Designing a minibinder against general stress protein 26

A site that mixes greasy and charged surfaces poses a chemical problem: a binder must bury the nonpolar parts without stripping water from charges it cannot pair. On general stress protein 26 from Weissella, the site combined aromatic and aliphatic side chains on strands and helices with basic and acidic groups on helices and loops. The starting binder was a helical protein of 63 residues.

Target sequence: MLENTEERQLMERYLRNSHVFNLATAVDNQPSNRFMFYFTPVEFNDTIYAVSPFDSRKLFEIEQNAQVSFATMPTRVDQGVVTSNTATATVSDRSIRDILPLIQAQIPNWEAIAGDVKDNFVVIEIKFQSAKIFGHQGITSL

Starting binder: QFSEALRRLLRAMAKVLEKMYRRFREVFRNDGGSSETREEAFDQLALFRVFAEFFAELLRERQ

Folding the sequences together gives this model.
Amino acid sequence: MLENTEERQLMERYLRNSHVFNLATAVDNQPSNRFMFYFTPVEFNDTIYAVSPFDSRKLFEIEQNAQVSFATMPTRVDQGVVTSNTATATVSDRSIRDILPLIQAQIPNWEAIAGDVKDNFVVIEIKFQSAKIFGHQGITSL
Amino acid sequence: QFSEALRRLLRAMAKVLEKMYRRFREVFRNDGGSSETREEAFDQLALFRVFAEFFAELLRERQ
Repeated sequence: MLENTEERQLMERYLRNSHVFNLATAVDNQPSNRFMFYFTPVEFNDTIYAVSPFDSRKLFEIEQNAQVSFATMPTRVDQGVVTSNTATATVSDRSIRDILPLIQAQIPNWEAIAGDVKDNFVVIEIKFQSAKIFGHQGITSL
Repeated sequence: QFSEALRRLLRAMAKVLEKMYRRFREVFRNDGGSSETREEAFDQLALFRVFAEFFAELLRERQ
């Protein structure tokens, strides 16, 4: 993706103003999807983090097929959606503790949602090569 | 008048969403549940968080 364009800046703004997306997976031509919390790094380089409870079925699915699709869920009427069909999901070497400051910056009451986070979550890296954004400006491809 | 009816509807929906959110959180935190049940509950928390935040924004401008 091009850096420092108005379209990329808009995409990053939409990513940062949301923390939930729908993630679609597929194994043996069988699609599956679910809503997940995600978090955008302060230094965005085409990768976002998602978190999953340990031993989740989705973790097994992405190990079999890393190709995923996502659509974000904005919580404000003046924000838009980011989608990608060129994303890959991999289990990260980072622990949830490594990204906890990022999580808490985006969801200050995270502990009230998740409880004790240090032992029961896996971090997933979602990397994507292209995106579409849907907002007041219409549809834009990146 | 029309606006007041809408505000009442939004408050009622927010209360239902809050109840559902708390229920899924309880299911997720229950160590006696299966990993699949806890995963599904956690994924639903994400969805209901979006709805709760959206309705809270709308209600912040109304009572």

All structures and outcomes described here were predicted by computation, and none was measured. Each mutant was built on, and compared with, the best design so far, called the baseline. Mutations always refer to the binder, whose second helix supplied most of the starting interface.

1. Glu39Asp, in the second helix, was predicted to bind worse. Glutamate had formed a salt bridge with the target's Lys58 and hydrogen bonds to the backbone of Arg57 and Lys58. Aspartate kept the salt bridge but lost those hydrogen bonds, suggesting that the right charge was insufficient without the reach of the extra methylene. The baseline kept Glu39.

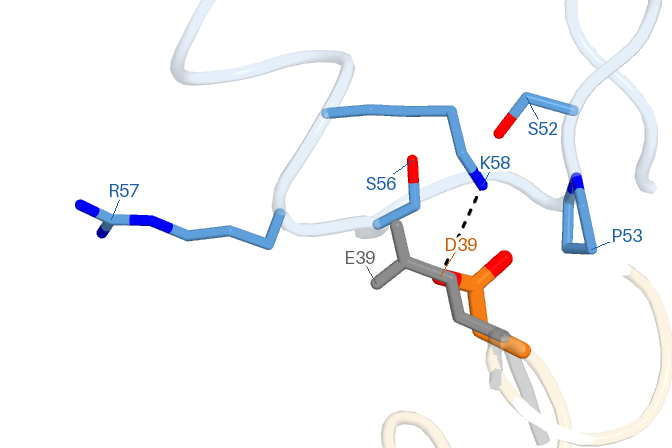
Glu39Asp is shown beside the target's Ser56, Arg57 and Lys58, with the old side chain gray, the new one orange and target residues blue. Only one of the repeated predictions is pictured each time, with dashes for its possible hydrogen bonds; some don't hold up in repeat predictions, and the text doesn't count them.

2. Arg25His, in the first helix, left predicted binding about the same. Arginine had only grazed the target's Ala112 and Ile113, whereas histidine hydrogen-bonded to their backbone and lay against Ile113. Despite further gains elsewhere, the binder's Arg29 lost its own bond to Ala112, so the changes may have cancelled. The mutation was not retained.

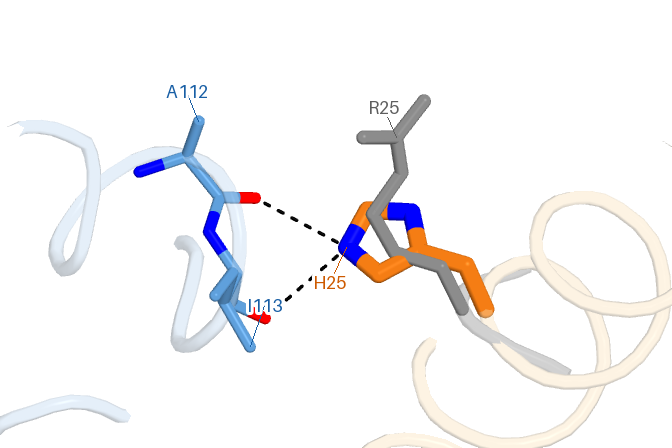
Arg25His is drawn with the target's Ala112 and Ile113.

3. Glu39Lys with Leu47Ile, both in the second helix, was predicted to bind far worse and was discarded. No reliable bound structure emerged. Lysine put a positive charge where glutamate had paired with the target's Lys58, a plausible source of repulsion. However, Leu47 had rested on the target's Phe35, and the effect of changing its branching could not be separated.

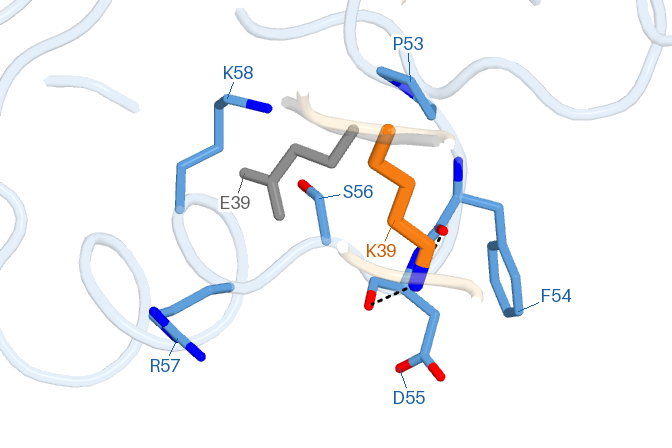
Glu39Lys appears near the target's Ser56, Arg57 and Lys58.

4. Glu39Val with Leu45Lys was also predicted to bind far worse, with an uncertain binding geometry. Valine could supply neither the salt bridge nor the hydrogen bonds of Glu39. Lysine introduced charge at a second-helix position that had lightly touched the target's nonpolar Phe37 and Ile113. Either could have been costly, and neither was kept.

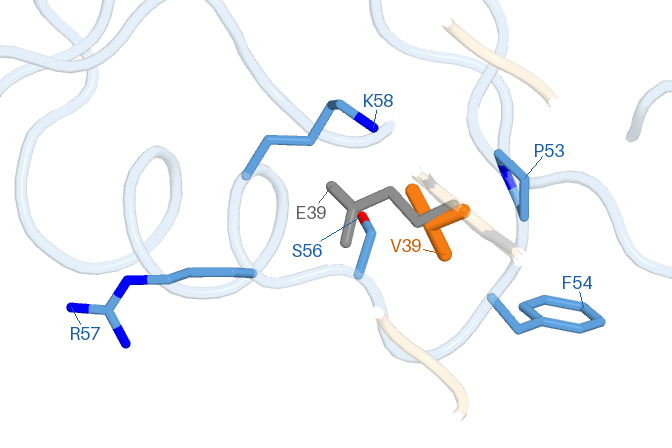
Glu39Val is shown with the target's Ser56, Arg57 and Lys58.

5. For Arg25Ser with Phe42Leu, the prediction was far worse binding, and the complex could not be modelled confidently. Phe42, in the second helix, had nestled among the target's Phe37, Pro53, Trp110 and Phe121. A smaller, nonaromatic leucine probably filled that hollow poorly, although a contribution from shortening the peripheral Arg25 remained possible. The baseline stood.

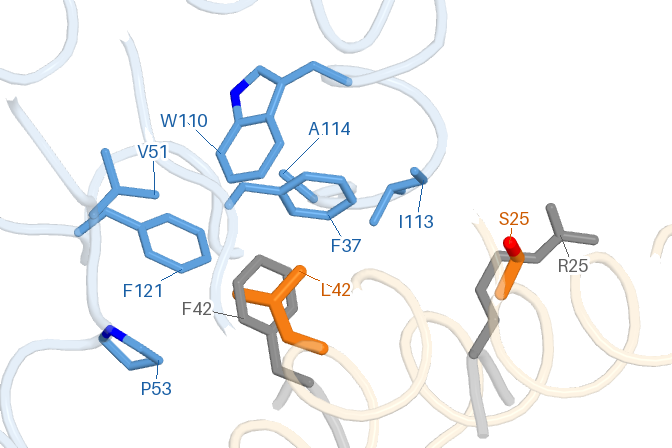
Phe42Leu and Arg25Ser are shown with the target's Phe37, Trp110, Ile113 and Phe121.

6. Glu57Asp, late in the second helix, was predicted to bind better. Glutamate had lain against the target's Arg76; aspartate did so too and added a hydrogen bond to the backbone of Val77. The shorter side chain apparently suited this loop. Other contacts shifted as well, with the binder's Leu47 and Phe51 reaching the target's Met73. This mutant became the baseline.

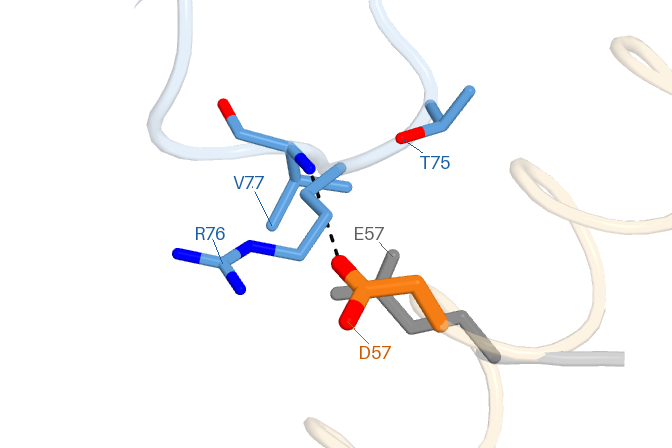
Glu57Asp sits beside the target's Thr75, Arg76 and Val77.

7. Tyr21Val with Asp43Lys was predicted to bind far worse, and no dependable pose was found. Tyr21, in the first helix, had covered the target's Ile113. Asp43, in the second, had touched the target's Arg34 and formed a salt bridge with Lys58. Reversing its charge beside these basic residues was a likely liability, though losing the tyrosine ring may also have mattered. Both mutations were dropped.

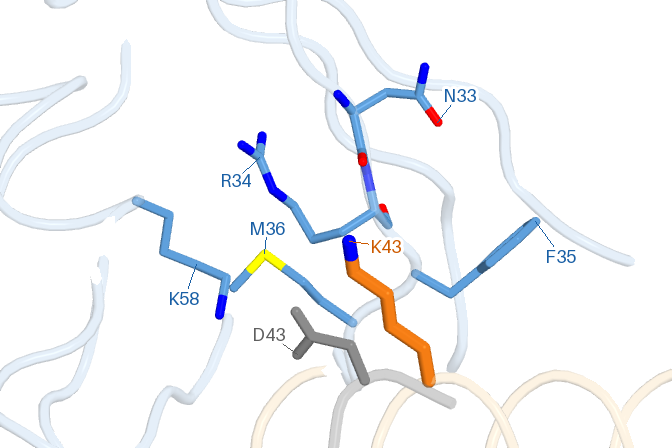
Asp43Lys is shown near the target's Arg34 and Lys58, with the mutant overlaid on the earlier design's pose.

8. Glu61Arg, near the binder's C-terminus, made no appreciable difference to predicted binding. Glutamate had lacked a steady partner. Arginine touched the target's Val77 and formed a salt bridge with Asp78, but also approached the positive Arg76. Attraction and repulsion may have offset each other, and Glu61 stayed.

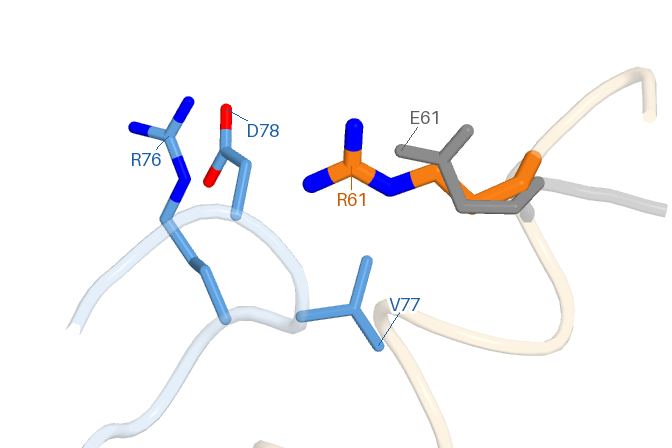
Glu61Arg is drawn against the target's Arg76, Val77 and Asp78.

9. With Phe54Glu, in the second helix, the binder was predicted to bind far worse. The ring had spread across the target's Thr75, Arg76 and Val77, while glutamate merely brushed Thr75. The binder's Leu45 and Val50 also lost contacts. This loop seemed to need a broad packing surface, which a carboxylate could not offer despite the nearby arginine. Phe54 remained.

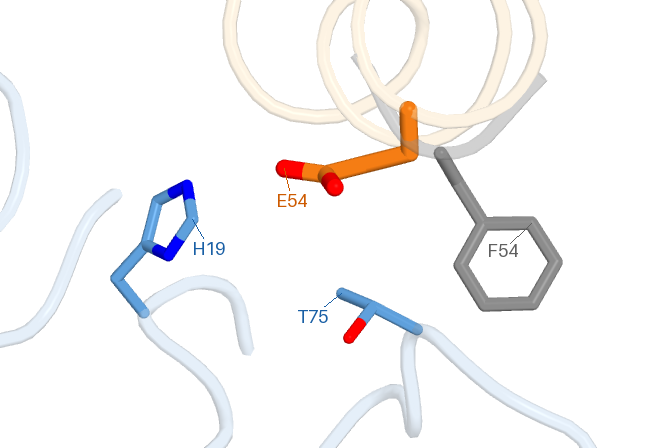
Phe54Glu is shown with the target's His19 and Thr75, the old binder being superimposed on the new pose.

10. Ala46Gly, midway along the second helix, was predicted to bind about as well as the baseline. Alanine had fitted against the target's Val20, Met36 and Phe37; glycine only skimmed Val20 and Phe37, and neighbouring binder residues lost some packing. The contacts did not explain why this was tolerated. Alanine was kept.

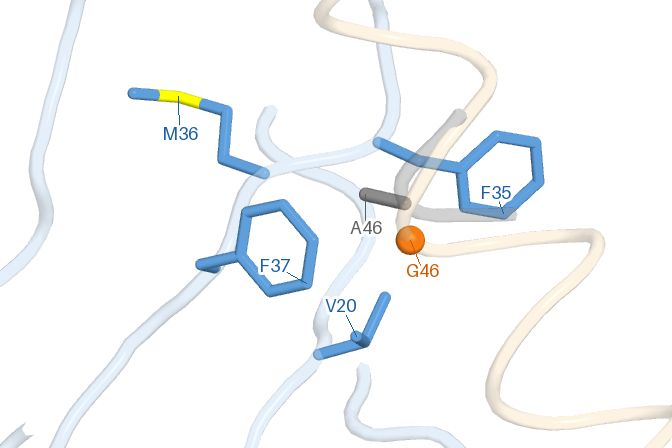
Ala46Gly appears over the target's Val20, Met36 and Phe37.

11. Arg38Met with Phe42Trp, both in the second helix, was predicted to bind worse. Methionine reached the target's Pro53 from a previously unengaged position, and tryptophan added Ile113 to the partners of Phe42. Meanwhile, the binder's Phe28 lost the target's Phe121, and its Leu45 lost Phe37. The larger ring may have displaced its neighbours, but its effect was not isolated. The pair was set aside.

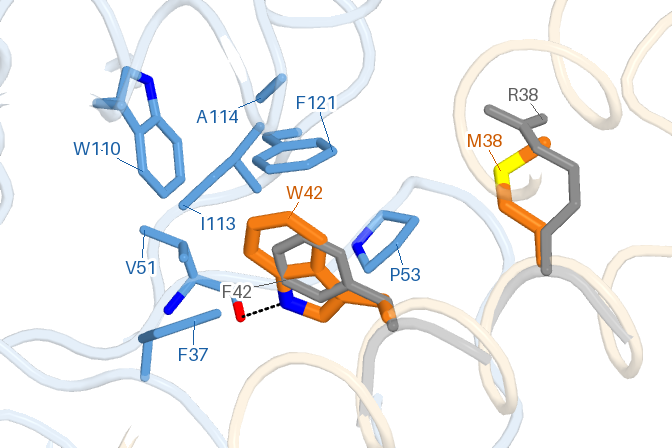
Phe42Trp and Arg38Met are shown with the target's Phe37, Pro53, Trp110, Ile113 and Phe121.

12. Worse binding was predicted for Leu47Val with Asp57Glu. The shorter valine still touched the target's Phe35 but no longer reached Met73. Restoring glutamate removed the hydrogen bond to the target's Val77 backbone. That agreed with the sixth mutant, although lost packing at position 47 could have added to the penalty. The baseline was unchanged.

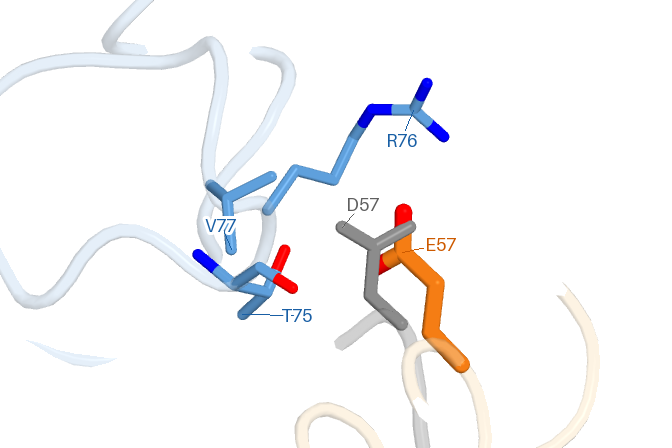
Asp57Glu is drawn beside the target's Thr75, Arg76 and Val77.

13. Asp57Trp left predicted binding essentially unchanged. Tryptophan gave up the backbone hydrogen bond and instead lay on the target's Arg76 and Val77, so packing may have substituted for polar bonding. Both aspartate and tryptophan engaged Val77, which the less favored glutamate had not. Asp57 was retained.

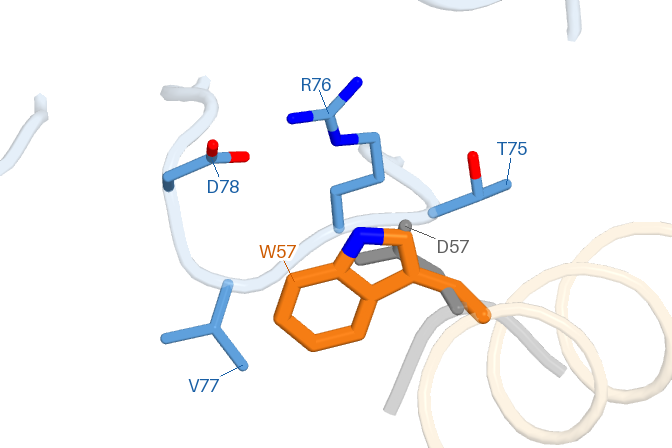
Asp57Trp is shown with the target's Arg76, Val77 and Asp78.

14. Glu39Arg was predicted to bind far worse and was rejected. The model could not place the binder with confidence. With no second mutation involved, this mutant isolated the importance of position 39. Arginine presumably both abolished the glutamate's backbone hydrogen bonds and repelled the target's Arg57 and Lys58.

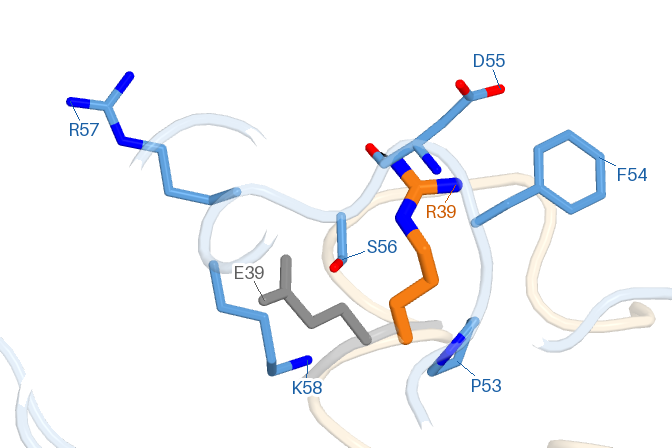
Glu39Arg appears near the target's Ser56, Arg57 and Lys58.

15. Arg49Glu with Glu53Gln, both in the second helix, was predicted to bind much as the baseline did. Position 49 kept contact with the target's Phe37 but lost Ile113. Glutamine, like glutamate, hydrogen-bonded to the target's His19 and touched Thr75. Neither original charge appeared essential, though compensation between the mutations was possible. Neither was carried forward.

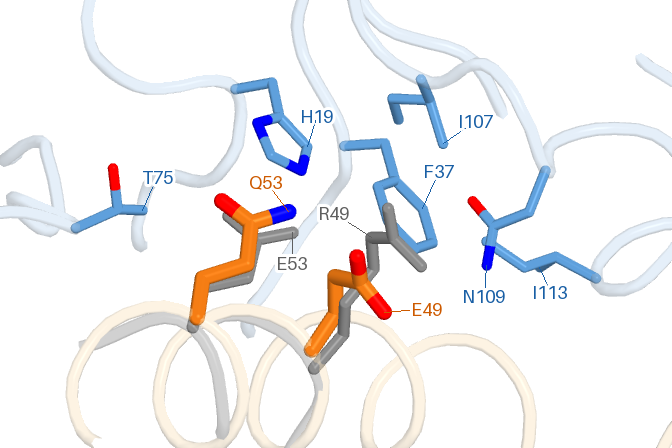
Arg49Glu and Glu53Gln are drawn with the target's His19, Phe37, Thr75 and Ile113.

16. Val50Ala, in the second helix, was predicted to bind better. Valine had touched the target's Val20, Met73 and Thr75, and alanine gave up Thr75. The contacts offered no clear reason for the gain. Alanine favors helices more than the β-branched valine and may also have eased a tight fit. This mutant became the baseline.

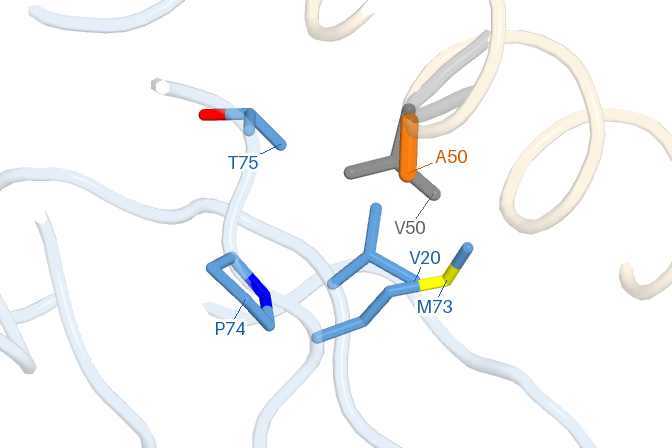
Val50Ala is shown with the target's Val20, Met73 and Thr75.

17. Phe51Arg with Phe54Tyr, both in the second helix, was predicted to bind better and was adopted. Arginine still lay on the target's Met73, and tyrosine preserved the aromatic cover over Thr75, Arg76 and Val77. The binder's Asp57 no longer sat close to the target's like-charged Asp78, as it had since Val50Ala. That relief, or greater polarity at the interface edge, may have helped, but neither mutation could be credited alone.

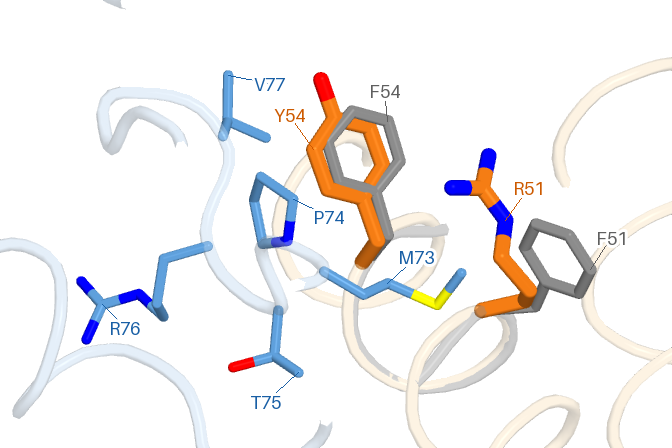
Phe54Tyr and Phe51Arg are shown with the target's Met73, Thr75, Arg76 and Val77.

The best design carried Val50Ala, Phe51Arg, Phe54Tyr and Glu57Asp. It was predicted to bind far better than the starting binder, with a confidently modelled interface.

Final binder: QFSEALRRLLRAMAKVLEKMYRRFREVFRNDGGSSETREEAFDQLALFRARAEYFADLLRERQ

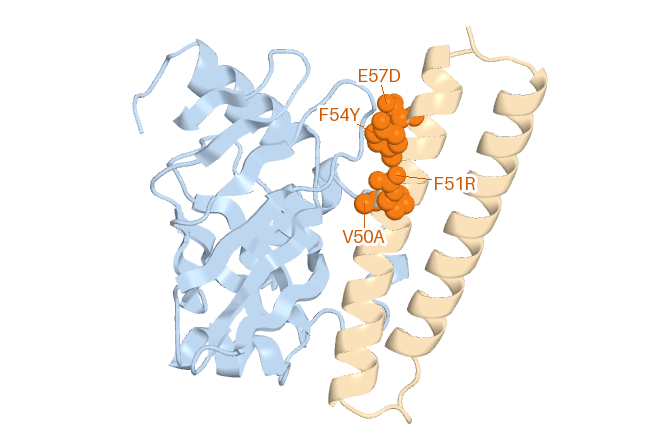
The whole final complex shows the target in pale blue, the binder in pale orange and the side chains that differ from the start as orange spheres.

The predictions favored a binder that met the target's basic patch with acids. Glutamate at binder position 39 had both the charge and the length to engage Lys58 and the adjoining backbone, with Asp43 as a probable support. In the target's aromatic hollow around Phe37, Trp110 and Phe121, phenylalanine at binder position 42 fared best, although smaller and larger replacements were tested only alongside other mutations.

Along the target's loop from Met73 to Val77, the predictions favored a small alanine at binder position 50, an aromatic ring at 54, and a residue able to engage Val77 at 57, whether aspartate or tryptophan. Leucine at 47 and arginine at 51 both reached the target's Met73. Binder positions 25, 46, 49, 53 and 61 tolerated the substitutions tried. The changes to avoid, on these predictions, were shortening Glu39, placing positive charge against the basic patch, and replacing the ring at 54 with an acid.